Reshaping a nanobody against an ACB domain-containing protein

The target is a eukaryotic ACB (acyl-CoA-binding) domain-containing protein, or possibly a single domain of it, and the binder is a nanobody of 123 residues. All the structures and outcomes here are computed from models of the interface, and none is measured.

Target sequence: MTEAQFNKAVWLIRNGPAVGDSSNETKLSFYKYYKQATVGDNNESQPWAVQLEASAKWKAWNSVRGMSKEDAMKAYVDLLAKDDPNWEQHPALKDYKA

Starting nanobody: EVQVVESGGGLVQPGGSLRLSCAASGFTFGGLGYGMAWYRQAPGNQHERVAIIYSLGFTDYPDSVKGRFTISRDNAKNTGYLQMNSLKSEDTAVYYCARIKDLFYDGDEPDYWGQGTQVTVSS

Computed backbone of the complex, before any changes:
């Protein structure tokens, strides 16, 4: 799985048509793999529990500690491909510039 | 094309209420990676975020409006709302709806803004 394929998938998720019915679990799975792929292990302090948004994101990222950046890139792309197996032919990608 | 368009502004007396609407097109509120926020700007001031609803559905407010303002969204209509109660003269401002880059970005940065709707609280 190449970094180029990961960057294209991230671009499509950010800039393509919304996947309107994604559960929070799916949203957080894209997030955790994105952070693990781009930053690596979560070394940030756990937010206060009352900070609900920050806590959900922190916990999801923390759950994939130890996953390599390359494996996280693959997991992100695989998650997209599960929902859209033909994602690399998506019309919106005509605007993608590597 | 991504657009957000505000409506519902007007003149109201202190203690009154208004509900602002933010109609979205070109993306879905609450889809992957995007939230919505309301900002306001009074003359001579920088804009202030007065409400946010994240992609995950959590909300937050500054102390200046907490308990008085409520943000919500209706995903079926692709529209967000700001319910403003117990309005004060200091709430007078142009109110802007903004799309928020949320889940896949560090922070909660706006990337598309509406044109604004005037709210005036005056006797």
């Amino acid at each position: 799985m190449t970094e180029a394929q990961f960057n294209k998938a991230v671009w499509l998720i950010r800039n393509g048509p919304a996947v309107g019915d994604s559960s929070n679990e799916t949203k957080l799975s894209f997030y955790k793999y994105y952070k693990q792929a781009t930053v690596g292990d979560n070394n940030e302090s756990q937010p206060w529990a009352v900070q609900l948004e920050a806590s959900a994101k922190w916990k999801a990222w923390n759950s994939v500690r130890g996953m390599s950046k390359e494996d996280a890139m693959k997991a992100y792309v695989d998650l997209l491909a599960k929902d859209d197996p033909n994602w690399e032919q998506h019309p919106a990608l005509k605007d993608y510039k590597a | 094309e991504v657009q957000v368009v505000e409506s519902g502004g007007g003149l109201v007396q202190p203690g009154g209420s208004l509900r602002l609407s933010c109609a979205a097109s070109g993306f879905t509120f609450g889809g992957l990676g995007y939230g919505m926020a309301w900002y306001r700007q009074a003359p001579g001031n920088q804009h202030e975020r007065v409400a946010i609803i994240y992609s995950l559905g959590f909300t937050d407010y500054p102390d200046s409006v907490k308990g008085r303002f409520t943000i919500s969204r209706d995903n079926a209509k692709n529209t967000g709302y700001l319910q403003m109660n117990s309005l004060k003269s200091e709430d007078t401002a142009v109110y802007y709806c903004a799309r928020i880059k949320d889940l896949f970005y560090d922070g909660d940065e706006p990337d598309y803004w509406g044109q604004g709707t005037q709210v005036t609280v005056s006797s």

Residues are numbered sequentially along each chain, without an antibody numbering scheme.

The starting design meets a mostly helical surface with all three binding loops. In CDR1, Leu32 rests against the target's Ile13, Lys27 and Phe30. CDR2 places Tyr54, Leu56 and Phe58 around the target's Glu53. In CDR3, Leu103 and Phe104 lie against the target's Tyr31, while Asp102 and Asp106 form salt bridges with its Lys57 and Lys35, respectively. Each step mutates the template, meaning the best design so far.

Step 1. The mutation p.Leu56Arg replaces a CDR2 leucine that nestles among the target's Asn24, Lys27, Leu28 and Glu53, with a backbone hydrogen bond to Asn24. Against the target, this form is predicted to perform far worse than the template, and it is dropped. No reliable binding pose emerges. A site suited to a compact, nonpolar side chain probably cannot accommodate a long, charged one.

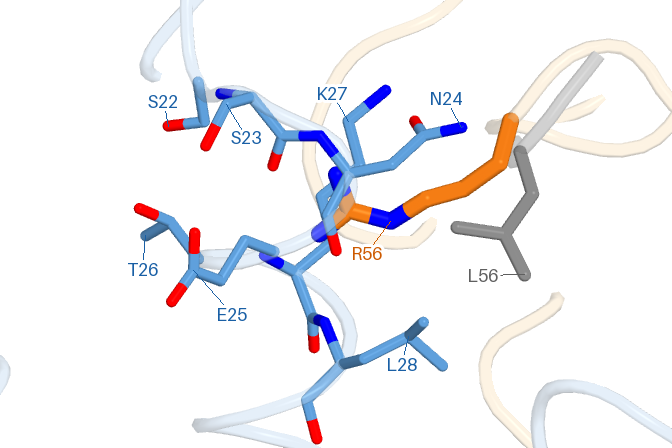
The p.Leu56Arg variant laid onto the template's pose near target Asn24, Lys27 and Leu28, with the old side chain gray, the new one orange and target residues blue. These views use one predicted model apiece and draw its polar contacts as dashes; the discussion ignores those that don't recur across predictions.

Step 2. In CDR1, p.Gly30Ser adds a small polar side chain where glycine only grazes the target's Lys27. Predicted binding is essentially unchanged, so the template stays. The serine just brushes the target's Ala18, suggesting a position on the rim of the interface.

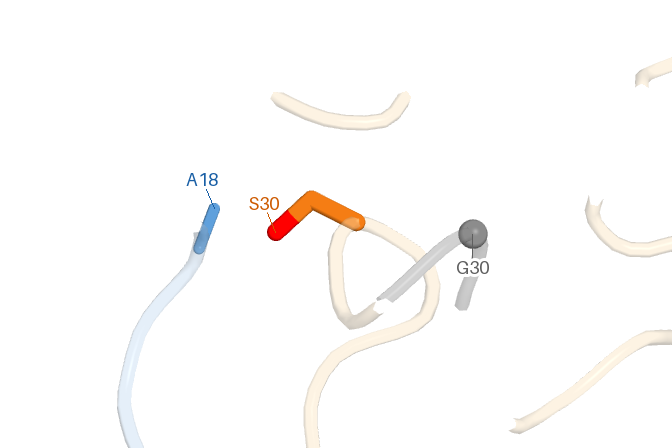
The p.Gly30Ser site beside target Ala18, with the old binder laid onto the new pose.

Step 3. The mutation p.Leu56Tyr puts an aromatic ring where leucine meets the target's Asn24, Lys27, Leu28 and Glu53. With it, the binder is expected to grip far less well, and leucine stays. The variant cannot be placed on the target with confidence. Tyrosine offers plenty of nonpolar surface, so the trouble may be its bulk and flat shape.

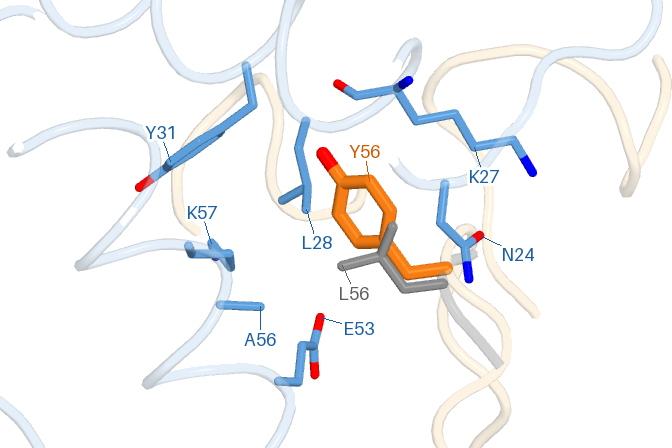
The p.Leu56Tyr site among target Asn24, Lys27, Leu28, Tyr31 and Glu53.

Step 4. In CDR3, p.Asp106Glu lengthens the acidic side chain that pairs with the target's Lys35. This variant's modelled binding is weaker than the template's, and it is set aside. The glutamate loses the salt bridge and finds no lasting contact in its place. Since the charge is the same, the exact placement of the carboxylate seems to matter.

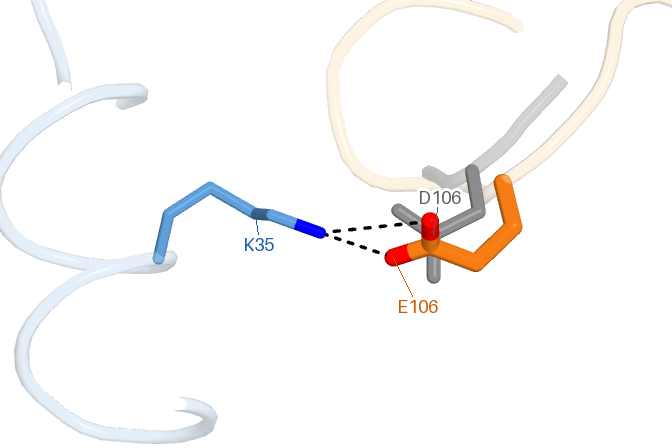
The p.Asp106Glu site with target Lys35.

Step 5. The mutation p.Tyr54Phe removes the hydroxyl from a CDR2 ring lying against the target's Glu53. Carrying it, the binder is predicted to bind much like the template, which is retained. Phenylalanine leans on the same glutamate, so the ring appears sufficient for this contact.

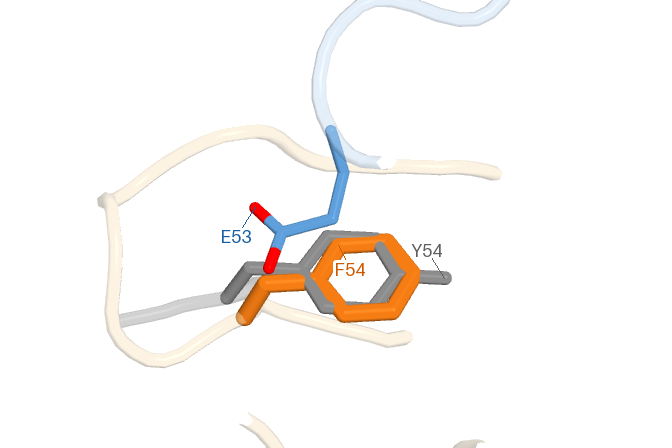
The p.Tyr54Phe site with target Glu53.

Step 6. In CDR1, p.Tyr34Phe alters a binder tyrosine that hydrogen-bonds to the backbone of the target's Arg14. The computed effect is about neutral, and the mutation is not adopted. The bond disappears and the ring only skims Arg14. That bond may bring little net gain, as often happens when water can satisfy the same groups.

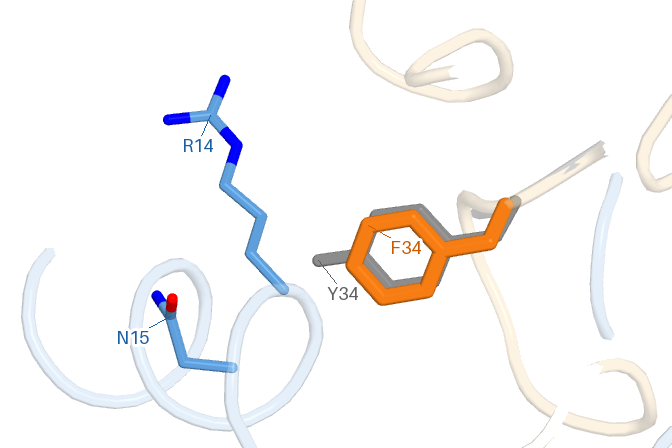
The binder's p.Tyr34Phe site near target Arg14 and Asn15.

Step 7. The pair p.Tyr54Asn + p.Phe58Arg replaces two CDR2 rings, both touching the target's Glu53 and the second also its Leu52. This form performs far worse than the template in the prediction and is discarded. It has no dependable pose. Losing aromatic packing is a plausible cause, even with a positive charge now available near Glu53, but the two mutations cannot be judged separately.

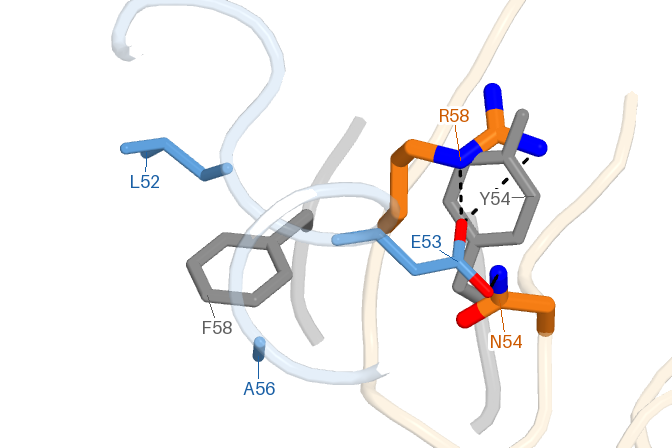
The p.Tyr54Asn + p.Phe58Arg sites with target Leu52, Glu53 and Ala56.

Step 8. In CDR1, p.Gly30Ser + p.Leu32Ile changes the glycine that grazes the target's Lys27 and the leucine seated against its Ile13, Lys27 and Phe30. Predicted binding increases, and the double mutant becomes the template. Ile32 keeps the leucine's partners and adds the target's Val19, while Ser30 lightly touches its Ala18, Ser22 and Lys27. Serine alone made little difference in step 2, so isoleucine is the likelier source of the gain, perhaps because branching nearer the backbone fits this nonpolar patch better. A joint effect remains possible.

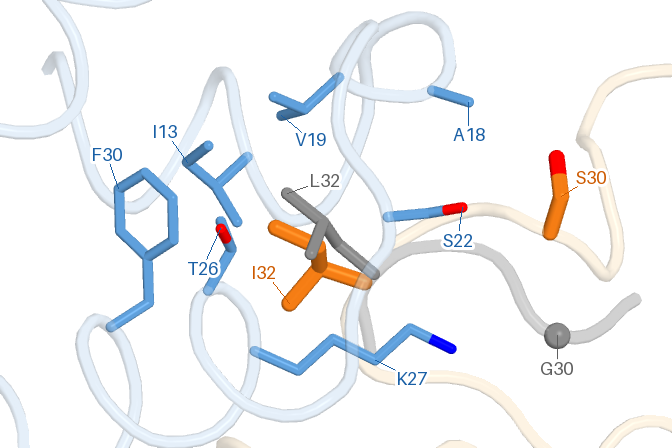
The p.Gly30Ser + p.Leu32Ile sites with target Ile13, Ala18, Val19, Ser22, Lys27 and Phe30.

Step 9. The mutation p.Ile100Arg puts a charge at a CDR3 position with no persistent target contact. With it, the modelled grip is about the same, and the template stands. The arginine does not engage the target either, although contacts shift elsewhere. For example, binder Asp102 gains a salt bridge to the target's Arg14, while binder Phe104 loses a backbone hydrogen bond to that residue. These rearrangements bring no clear net benefit.

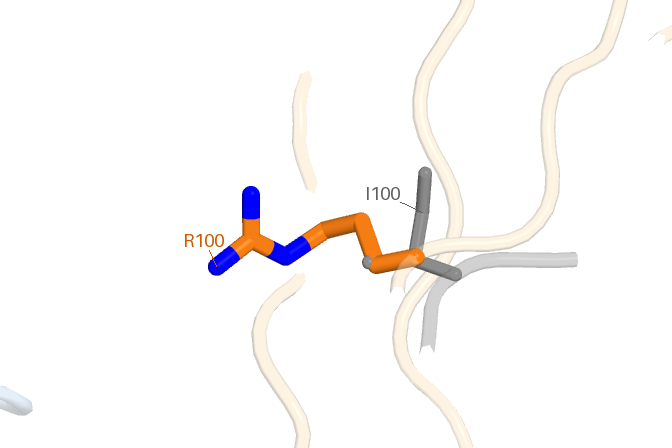
The p.Ile100Arg site, with no target residue close enough to draw.

Step 10. The pair p.Ser30Phe + p.Ser55Ala replaces the CDR1 serine that brushes the target's Ala18, Ser22 and Lys27, and a CDR2 serine with a backbone hydrogen bond to Lys27. The variant's predicted binding is on par with the template's, so neither mutation is kept. Phe30 makes no steady contact, and Ala55 preserves the backbone bond. Binder Thr28 now meets the target's Ala18, and binder Phe104 gains a backbone hydrogen bond to the target's Tyr34. Both mutations could be neutral, or their effects could cancel.

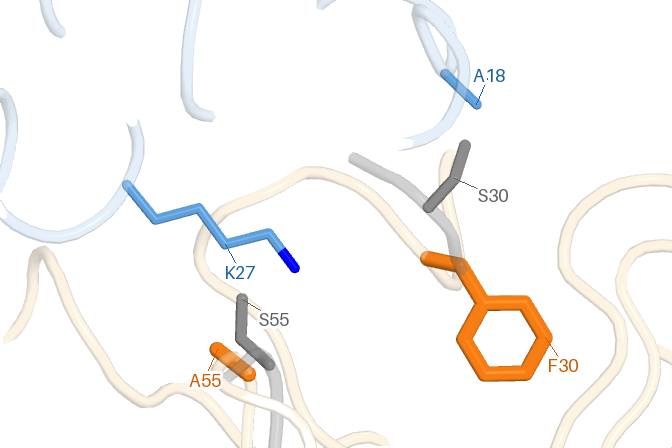
The p.Ser30Phe + p.Ser55Ala sites with target Ala18 and Lys27.

Step 11. The mutation p.Leu56Asn substitutes a polar residue of similar size for the leucine among the target's Asn24, Lys27, Leu28 and Glu53. Carrying it, the binder is predicted to bind far worse, and the template is unchanged. No convincing pose is found. Together with the arginine and tyrosine results, this suggests that the site needs both leucine's shape and its nonpolar character.

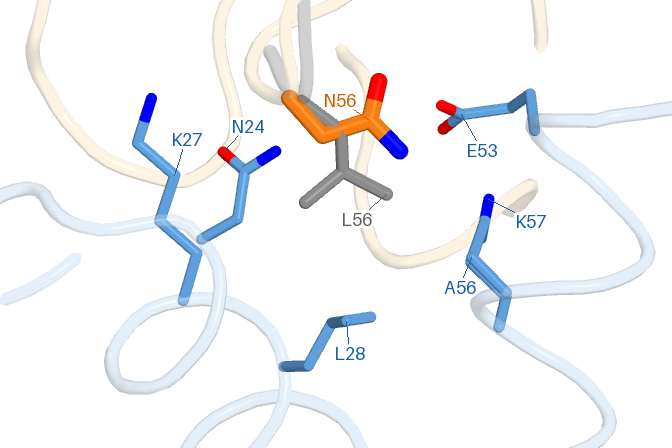
The p.Leu56Asn variant laid onto the template's pose near target Asn24, Lys27, Leu28 and Glu53.

Step 12. In CDR3, p.Asp106Gly removes the side chain that forms a salt bridge with the target's Lys35. The computed effect is strongly unfavorable, so aspartate stays. The model cannot settle on a bound arrangement. Glycine both deletes the charge and may loosen the loop, which could explain why it costs more than glutamate does.

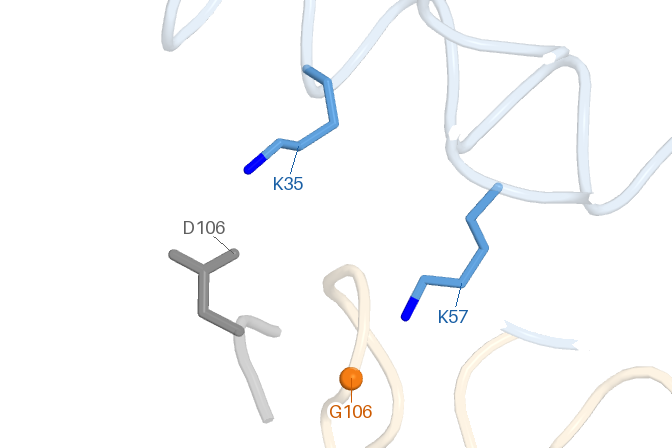
The p.Asp106Gly variant laid onto the template's pose near target Lys35 and Lys57.

Step 13. The pair p.Ser30Phe + p.Leu103Asp changes the rim serine near the target's Ala18, Ser22 and Lys27, and a CDR3 leucine pressed against its Lys27, Tyr31 and Lys57. This form is expected to perform far worse than the template and is dropped. It yields no trustworthy pose. Phe30 was tolerated alongside another mutation in step 10, so suspicion falls on Asp103, though it is not tested alone. Lysines have long hydrocarbon stems, and a site flanked by them can still prefer a nonpolar partner to an acid.

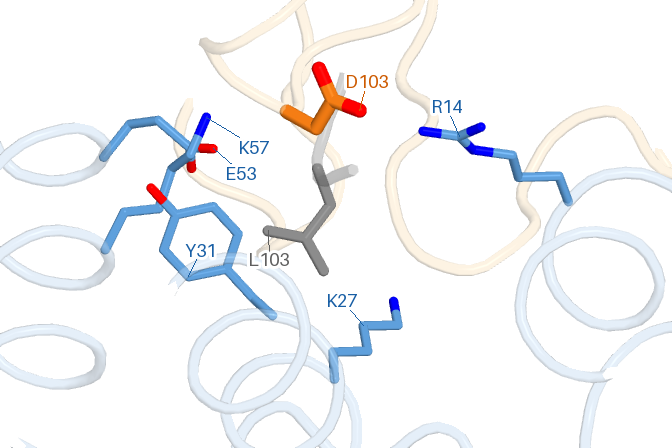
The p.Leu103Asp site, laid onto the template's pose near target Lys27, Tyr31, Glu53 and Lys57.

Step 14. The mutation p.Leu103Ile moves the branch point of that same side chain, which contacts the target's Lys27, Tyr31 and Lys57. Computed binding increases, and this variant becomes the template. Ile103 lies against the target's Lys27, Leu28 and Tyr31. Binder Tyr105 gains a hydrogen bond to the backbone of the target's Arg14, and the binder's framework Arg73 is no longer close to the like-charged Lys27. Isoleucine may preserve the nonpolar packing while letting the loop sit more comfortably.

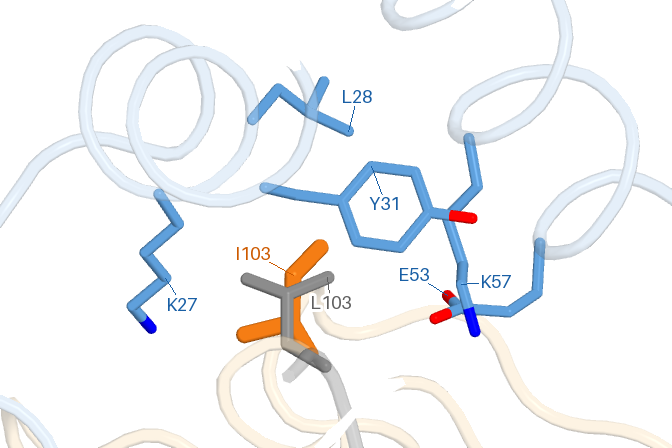
The p.Leu103Ile site with target Lys27, Leu28, Tyr31 and Lys57.

Step 15. In CDR2, p.Ser55Ala on its own removes the hydroxyl from the serine whose backbone bonds to the target's Lys27. With it, the binder is predicted to grip better, and the mutation joins the template. The backbone bond survives, binder Leu56 gains one to the target's Glu53, and binder Ile32 renews its contact with the target's Ile13. Binder Asp102 also escapes the like charge of Glu53. Against that, binder Arg73 returns near Lys27, Ile103 leaves the target's Leu28, and Phe104 loses a backbone bond to the target's Arg14. Alanine may help CDR2 settle, but these mixed contacts do not fully explain the gain. In step 10, Phe30 or the different template may have masked it.

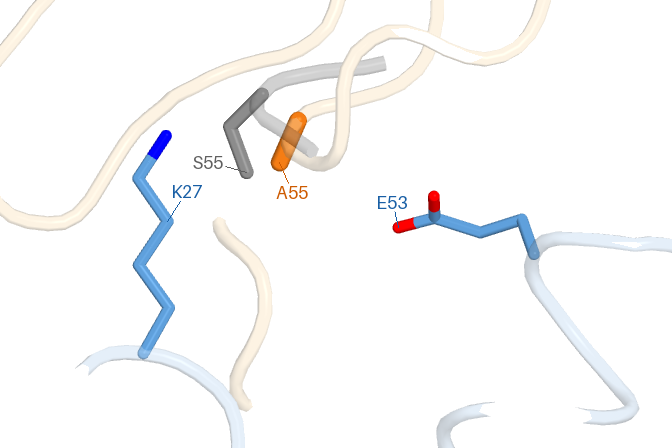
The p.Ser55Ala site with target Lys27 and Glu53.

Step 16. The pair p.Ile32Gly + p.Tyr105Gly changes the CDR1 isoleucine on the target's Ile13, Lys27 and Phe30, and a CDR3 tyrosine that rests on its Arg14 and makes a backbone hydrogen bond to its Lys57. The variant's modelled binding is far weaker than the template's, and it is rejected. No credible pose remains. Lost packing and floppier loops are likely causes, but neither mutation can be singled out.

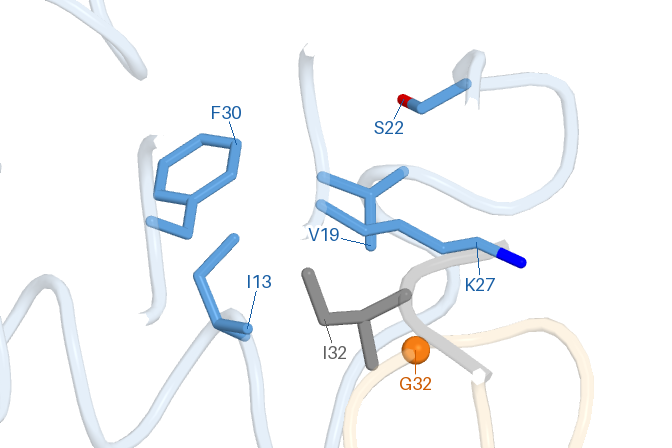
The p.Ile32Gly site with target Ile13, Val19, Lys27 and Phe30.

The best design overall is the template from step 15, carrying p.Gly30Ser + p.Leu32Ile + p.Ser55Ala + p.Leu103Ile. It is predicted to bind far better than the starting nanobody, and its interface is modelled with confidence.

Final nanobody: EVQVVESGGGLVQPGGSLRLSCAASGFTFSGIGYGMAWYRQAPGNQHERVAIIYALGFTDYPDSVKGRFTISRDNAKNTGYLQMNSLKSEDTAVYYCARIKDIFYDGDEPDYWGQGTQVTVSS

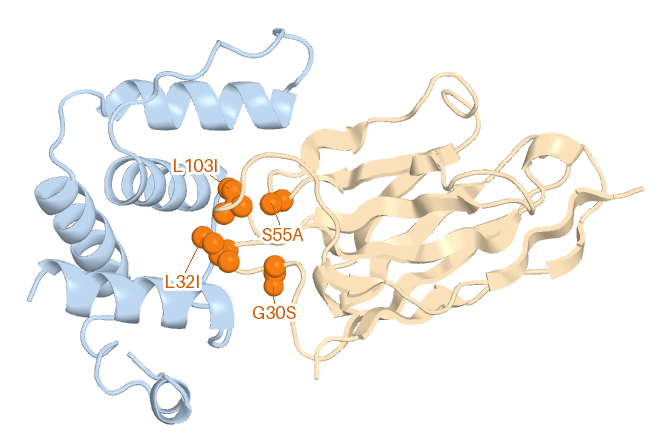
The whole final complex, with the target pale blue, the binder pale orange and the side chains that differ from the start shown as orange spheres.

What does this target want from a binder? The predictions favor a branched, nonpolar side chain from each loop around the target's Lys27. Binder Ile32 also covers the target's Ile13 and Phe30, Leu56 reaches its Asn24, Leu28 and Glu53, and Ile103 meets its Tyr31 and Lys57. They also favor a small alanine at binder position 55 and a short acid at 106, where the final aspartate pairs with the target's Lys35 and Lys57 and hydrogen-bonds to its Tyr31.

Aromatic rings complete the modelled interface, with binder positions 54 and 58 against the target's Glu53 and position 105 against its Arg14. Binder Phe104 sits among the target's Ile13, Arg14, Phe30, Tyr31, Tyr34 and Tyr76, though no step tests it. Binder positions 30 and 100 look tolerant, and the hydroxyls of its Tyr34 and Tyr54 each seem dispensable.

The predictions argue against polar, charged or bulky replacements for binder Leu56, and against lengthening or removing the Asp106 side chain. On the less direct evidence of paired mutations, they also disfavor an acid at 103, polar replacements for the rings at 54 and 58, and glycines at 32 and 105. What they favor most is a small adjustment of shape that keeps the nonpolar packing intact.